Researcher: A lone arginine stands out among the loops of this site on a fimbrial protein from Cedecea.

The target sequence is: MMAQRKLFLLAAAMLASWAMSPVQAAAPFMNLTVKVALEEPLCVLNNNKPIEVNFADVFIEKINQGIYNQPIIYDLDCKDKNMALTLTVSGTSGFSAGTLETSRTGLAIAIQKDGQPLPVNTSVNFTLPDTPRLNAVLVKRDKARLDTGHFTATARMVVEYQ

The starting nanobody is: EVQLVESGGGLVQPGGSLRLSCAASGFDFEIYWMSWVRQAPGKGLEWVAVIFSYLNIADYVDSVKGRFTISRDNAKKSLYLQMNSLRAEDTAVYYCARDLFGNFPRSRLNFDVRGQGTLVTVSS

Computed backbone of the complex, before any changes:
Amino acid sequence: MMAQRKLFLLAAAMLASWAMSPVQAAAPFMNLTVKVALEEPLCVLNNNKPIEVNFADVFIEKINQGIYNQPIIYDLDCKDKNMALTLTVSGTSGFSAGTLETSRTGLAIAIQKDGQPLPVNTSVNFTLPDTPRLNAVLVKRDKARLDTGHFTATARMVVEYQ
Amino acid sequence: EVQLVESGGGLVQPGGSLRLSCAASGFDFEIYWMSWVRQAPGKGLEWVAVIFSYLNIADYVDSVKGRFTISRDNAKKSLYLQMNSLRAEDTAVYYCARDLFGNFPRSRLNFDVRGQGTLVTVSS
């Protein structure tokens, strides 16, 4: 049946992210013994390590040319090789519809799946062995004045059974 | 107040071209996805195209791919639809819409504001 039960958790701490019996009562009324060999399918996302995406040497005037585009590389190791899954990139929405917030006002990250926008906090279906090809693309508000310096953003990537 | 005003419709022969325009006001145009939807006589609304809020990335219903091009000018707060190789089945009232994206990519009829439309008639 559906694993409505438990457990749990694919999570990552950084740019990435976390997991979803017989009960025998000591009552005098009944003895219930259920002998079950349950092995829930387990997916491990990126070996439980954060996924890191780095942009170096960003020139502010070139951001909206779409050239600051980095692959989001991840491993997905699931016990079953033909599982129907969903993928969601969760995070705080940026200034532009469907983007991820960064530490810079007027700077956001657009997530793409197979070259098309994947709005943050929106799930997509996929079935192993095919996995989503993801990219992170910098975007800025047209007239934003961005200070130089470092920027950061965080998100969670969540993979769940359909 | 939020307004979308379409223009550029008209009568055109099959194989012809038209360019629709949509003037937006009253909201922060550049941060929204914008769409064209259409309603053929006696039919429901059909999503035609969307242009995303960044990088001018666009998507189209299969029946218009290669013939229609959606574009935007954020400085002019304007949305455009270049329609080439028009066919009789393209006859419809065309609406500019502010897209809510919440059903991406499954449904494109998720918008909160649209204009009053502009009529395109493709007829010999």

How do they meet?

Modeller: The structures and binding effects are all computed, not measured, and may be mistaken. Numbering runs sequentially along each chain. That arginine, target R141, forms salt bridges with binder D28 and E30 in CDR1. Binder I31 and W33 hydrogen-bond to the backbone of target A97, CDR2 lies across neighbouring loops and strands, and CDR3 covers target P119.

Researcher: Is predicted binding worse or better with the binder substitutions L55→Y + A58→K?

Modeller: Far worse. In CDR2, L55 rests against target N64 and G66, while A58 grazes target Q116. The variant has no reliable placement, so its contacts are unknown. Both side chains grow, but neither can be singled out.

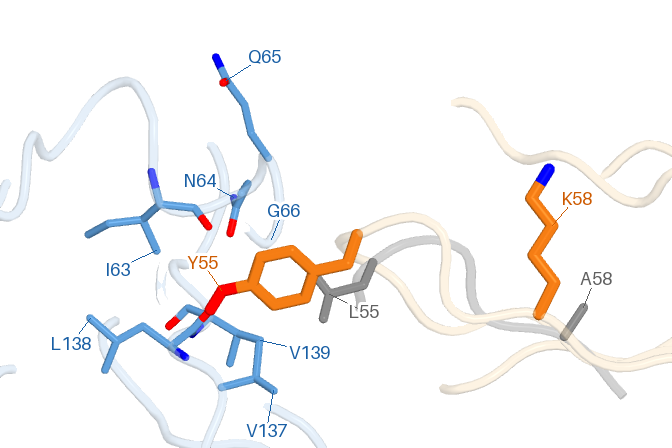
Binder L55→Y + A58→K, with old side chains gray, new ones orange, and target residues including N64, G66 and V139 blue. These views use one predicted model apiece and draw its polar contacts as dashes; only those that persist from model to model count as bonds in the text.

Researcher: Does S53→H + A58→H represent an improvement?

Modeller: No, a large predicted regression. S53 in CDR2 hydrogen-bonds to target S96, and with the histidines no dependable pose emerges. A ring may not fit where the small hydroxyl sits, though position 58 could also contribute.

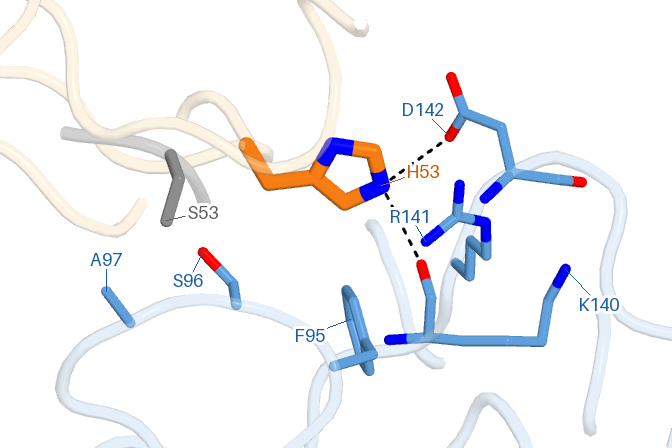
Binder S53→H beside target F95, S96 and A97.

Researcher: Does L55→V + A58→L compromise binding relative to the incumbent, the best design so far?

Modeller: Yes, severely in the prediction, and the docking becomes uncertain. The shorter valine might fall short of target N64 and G66, or leucine might crowd target Q116.

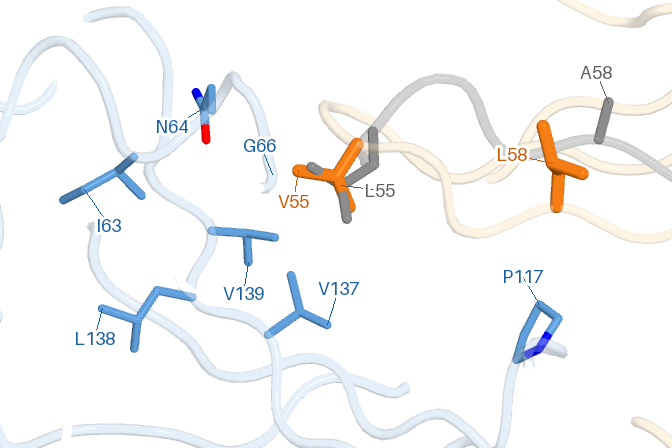
Binder L55→V + A58→L near target N64, G66 and P117.

Researcher: Does E30→K + Y54→N hold the target more tightly?

Modeller: Seemingly not; its modelled grip loosens sharply, leaving no trustworthy pose. Binder E30 pairs with target R141, which lysine could repel. Y54 in CDR2 lies against target T99, A110, P117 and V139, a largely nonpolar patch that asparagine would probably cover poorly.

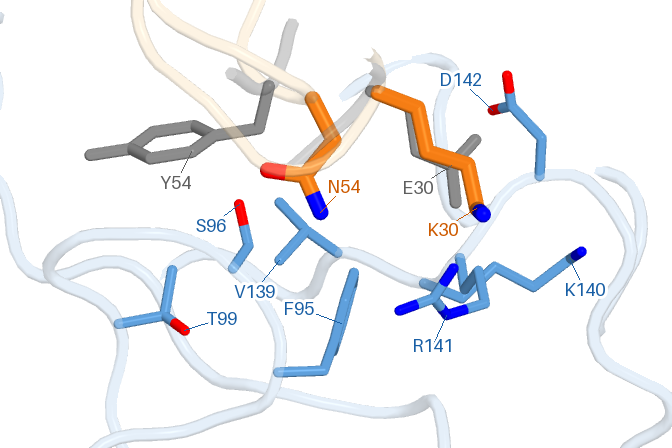
Binder E30→K + Y54→N, overlaid on the earlier pose, with target T99, V139 and R141.

Researcher: Is binding worse or better with L55→D alone?

Modeller: Far worse, as computed, with no settled placement. This step isolates position 55. Leucine's contact with target N64 and G66 probably depends on nonpolar surface, whereas aspartate is short, charged and costly to pull out of water.

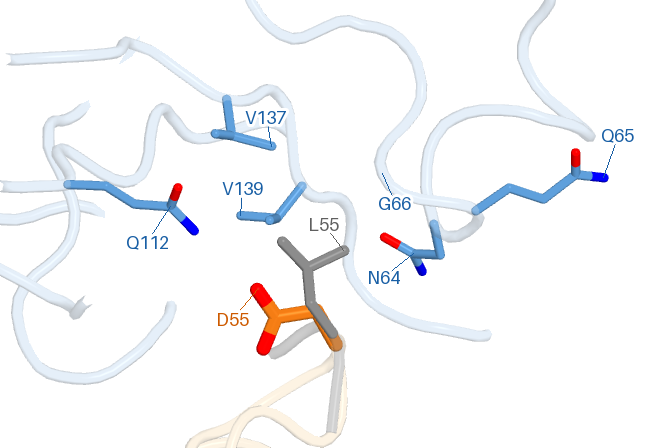
Binder L55→D, overlaid on the earlier pose, with target N64, G66 and V137.

Researcher: Is F52→L + Y54→N an improvement?

Modeller: No, a large regression is predicted, and the new contacts cannot be read. CDR2 gives up both the F52 ring on target P117 and the broad Y54 contact. Both variants carrying Y54→N fare badly, which casts suspicion on it without isolating it.

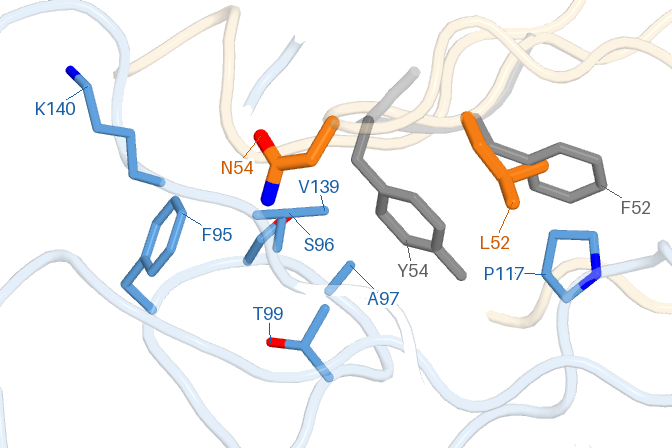
Binder F52→L + Y54→N, overlaid on the earlier pose, with target T99, P117 and V139.

Researcher: Does E30→W + I57→L compromise binding?

Modeller: Yes, it is expected to suffer greatly, and the pose is unresolved. Tryptophan cannot replace the E30 salt bridge to target R141. I57 in CDR2 only brushes target Q112, Q116 and P117, though its branching might matter to the loop's shape.

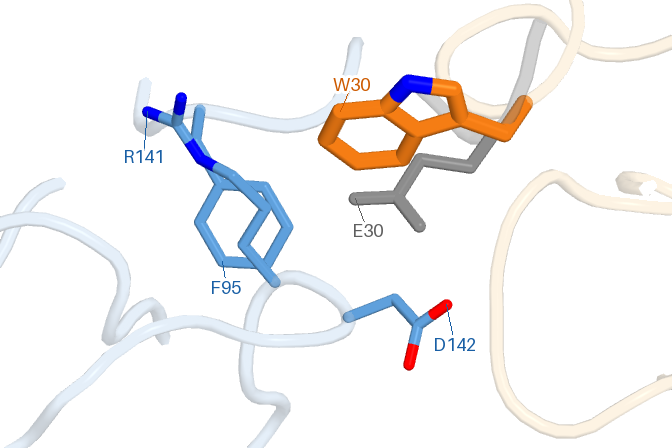
Binder E30→W beside target F95, R141 and D142.

Researcher: Does S53→E + I57→L hold on more tightly?

Modeller: Seemingly not; the predicted grip is far looser, with no clear docking. Glutamate puts length and charge where serine bonds to target S96, which may be too confined a spot. The accompanying I57→L clouds that reading.

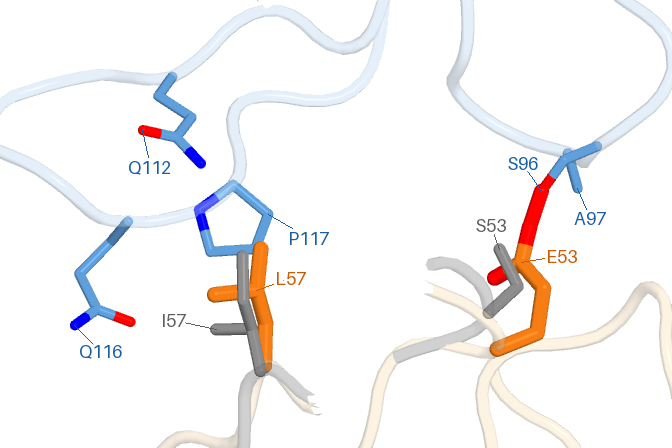
Binder S53→E + I57→L near target S96, Q112 and Q116.

Researcher: Is binding worse or better with W33→Y + L55→Y?

Modeller: Far worse by prediction, and the variant cannot be placed reliably. Binder W33 bonds to the backbone of target A97 while leaning on target P117 and P119. Tyrosine may not manage both jobs, and the leucine against target N64 and G66 is replaced too.

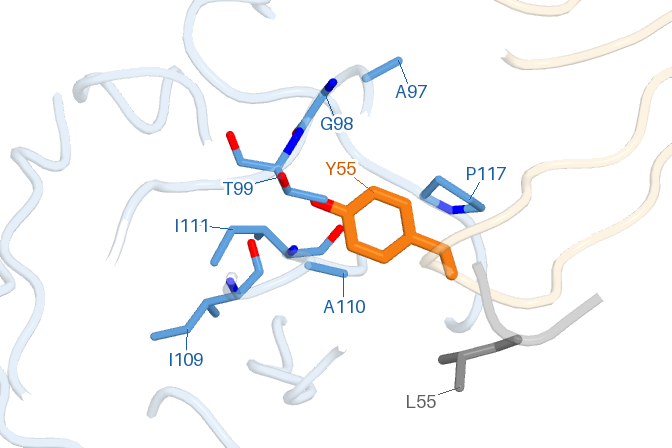
Binder L55→Y, overlaid on the earlier pose, with target T99, A110 and P117.

Researcher: Does F104→I improve on the incumbent?

Modeller: No, a predicted regression, though smaller than the earlier ones. F104 in CDR3 rests on target P119, and the isoleucine variant has no dependable pose. A flat aromatic face plausibly suits proline better than a branched chain does.

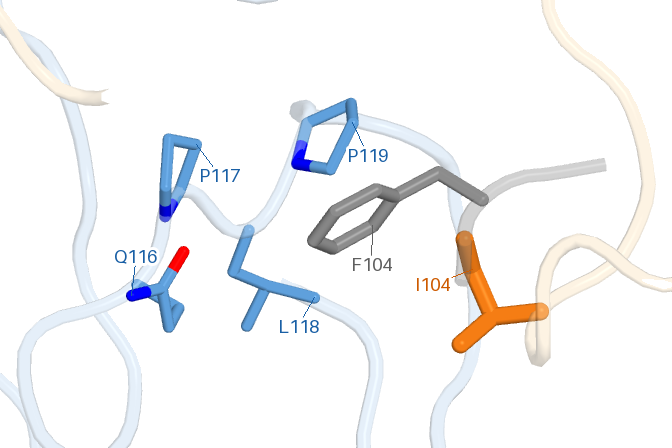
Binder F104→I, overlaid on the earlier pose, with target Q116, P117 and P119.

Researcher: Does F101→P compromise binding?

Modeller: No, it is a predicted improvement and becomes the incumbent. F101 in CDR3 contacts target A97, G98 and P119. Proline keeps A97 and P119, while binder F104 comes off P119. Those contacts do not explain the gain; proline may steady the loop in a useful shape.

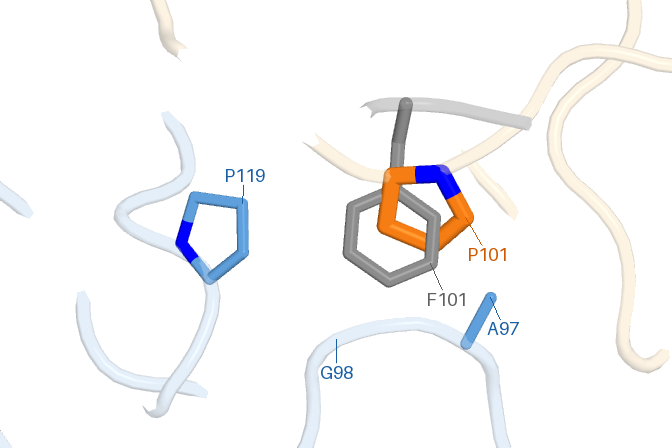
Binder F101→P beside target A97, G98 and P119.

Researcher: With P101 carried forward, does E30→A + S53→R tighten the hold?

Modeller: Seemingly not; the computed grip loosens greatly and the pose becomes uncertain. In the incumbent, E30 hydrogen-bonds to the backbone of target D142, which alanine's side chain cannot do. Arginine again puts bulk where S53 meets target S96. Either could be responsible.

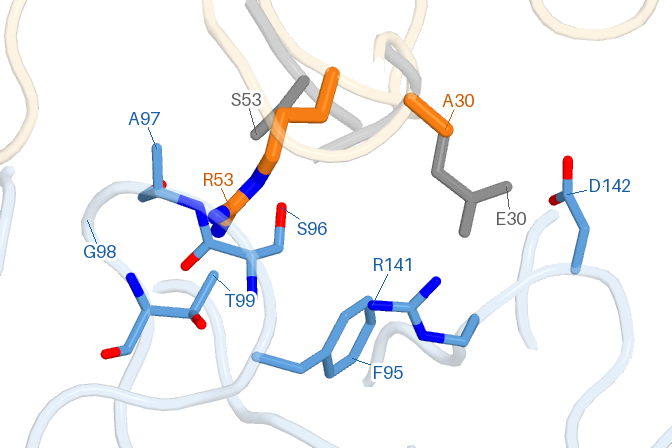
Binder E30→A + S53→R, overlaid on the earlier pose, with target S96, R141 and D142.

Researcher: Is binding worse or better with L55→F + G102→T?

Modeller: Better, in the prediction, and both are carried forward. Binder L55 at this point touches target G66 and V137; phenylalanine keeps those and adds N64, Q65 and V139. In CDR3, G102 skims target P119, while threonine has no persistent contact, and binder F104 shifts from target P117 to P119. Broader packing or a less flexible CDR3 could each help.

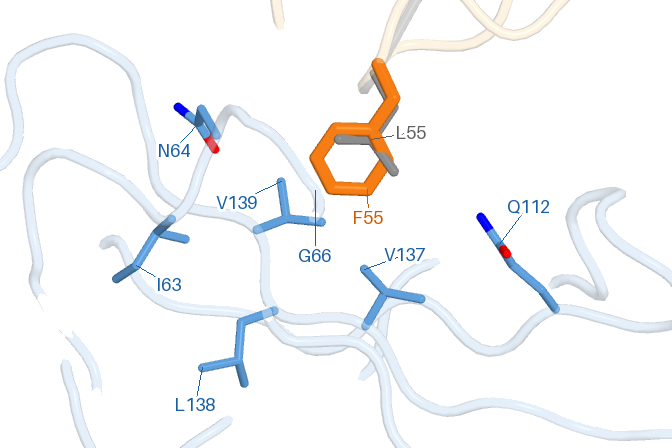
Binder L55→F beside target N64, G66, V137 and V139.

Researcher: Does F52→V + F55→L represent an improvement?

Modeller: Yes, a predicted improvement, giving a new incumbent. Valine only grazes target P117, where F52 sits firmly, and the restored leucine keeps target N64, G66 and V139. Binder E30 trades its R141 salt bridge for contact with target D142, while binder Y54 and F104 lose target P117 and P119 respectively. These mostly reduced contacts leave the gain unexplained, but position 55 evidently does not require a ring.

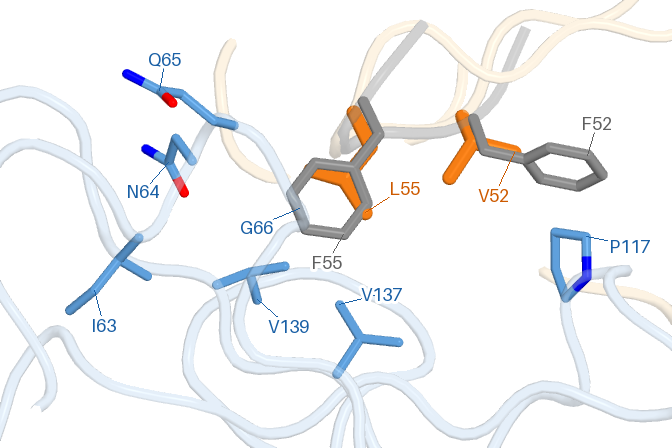
Binder F52→V + F55→L near target N64, G66, P117 and V139.

Researcher: Does I57→T compromise binding relative to that incumbent?

Modeller: Yes, predicted binding is weaker, so I57 stays. Both side chains rest on target P117, so the contacts do not distinguish them. Threonine's smaller, more polar surface may be a poorer match for the proline ring.

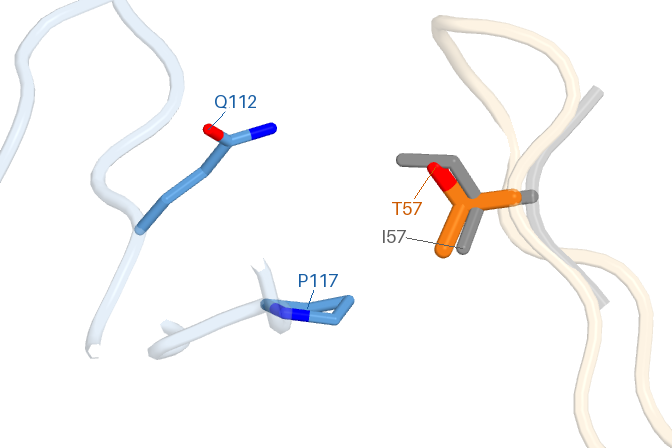
Binder I57→T beside target Q112 and P117.

Researcher: Does I31→L + T102→V hold on more tightly?

Modeller: Seemingly not; its modelled grip is far weaker, with no reliable pose. Binder I31 lies against target F95 and makes a backbone-to-backbone hydrogen bond with target A97, while T102 here only skims target P119. Leucine's different branching might disturb that backbone pairing, but losing the threonine hydroxyl could matter as well.

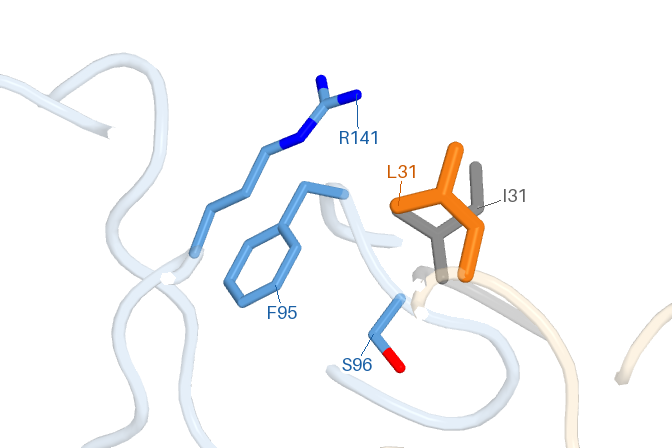
Binder I31→L beside target F95, S96 and R141.

Researcher: Which design ranks best overall?

Modeller: The one carrying F52→V + F101→P + G102→T. It ranks far above the start, with a confidently predicted interface.

Its sequence is: EVQLVESGGGLVQPGGSLRLSCAASGFDFEIYWMSWVRQAPGKGLEWVAVIVSYLNIADYVDSVKGRFTISRDNAKKSLYLQMNSLRAEDTAVYYCARDLPTNFPRSRLNFDVRGQGTLVTVSS

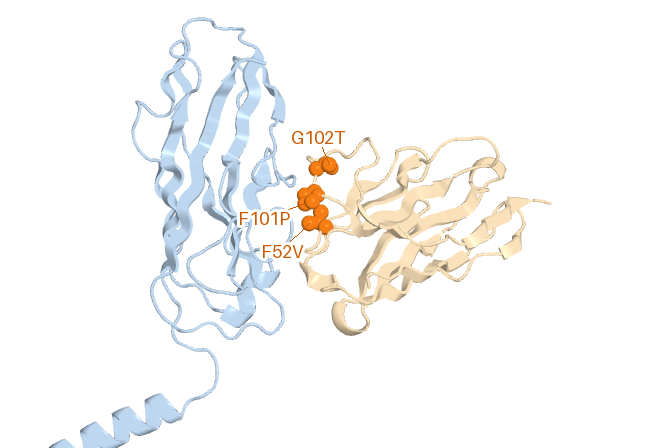
The whole final complex, with the target pale blue, the binder pale orange and side chains that differ from the start as orange spheres.

Researcher: What does this target want from a binder?

Modeller: The predictions favor an acidic edge on CDR1, with D28 pairing with target R141 and E30 bonding to the backbone of target D142. Beside it, they favor I31 against target F95, W33 bridging target A97, P117 and P119, and a small hydroxyl at binder position 53 for target S96.

In CDR2 they favor nonpolar cover: the Y54 ring over target T99, A110 and V139, leucine or possibly phenylalanine at 55 against target N64 and G66, and isoleucine at 57 on target P117. Valine suffices at 52. In CDR3 they favor proline at 101 against target A97, G98 and P119, and an aromatic at 104, which ends up on target Q116 and P117. Binder N103 adds hydrogen bonds to target T122 and the S123 backbone.

The clearest things to avoid are aspartate at binder position 55, threonine at 57 and isoleucine at 104, each predicted to weaken binding alone. Larger residues at 53 or 58, and replacements of E30, I31, W33 or Y54, also look unfavorable, but that evidence comes only from paired substitutions.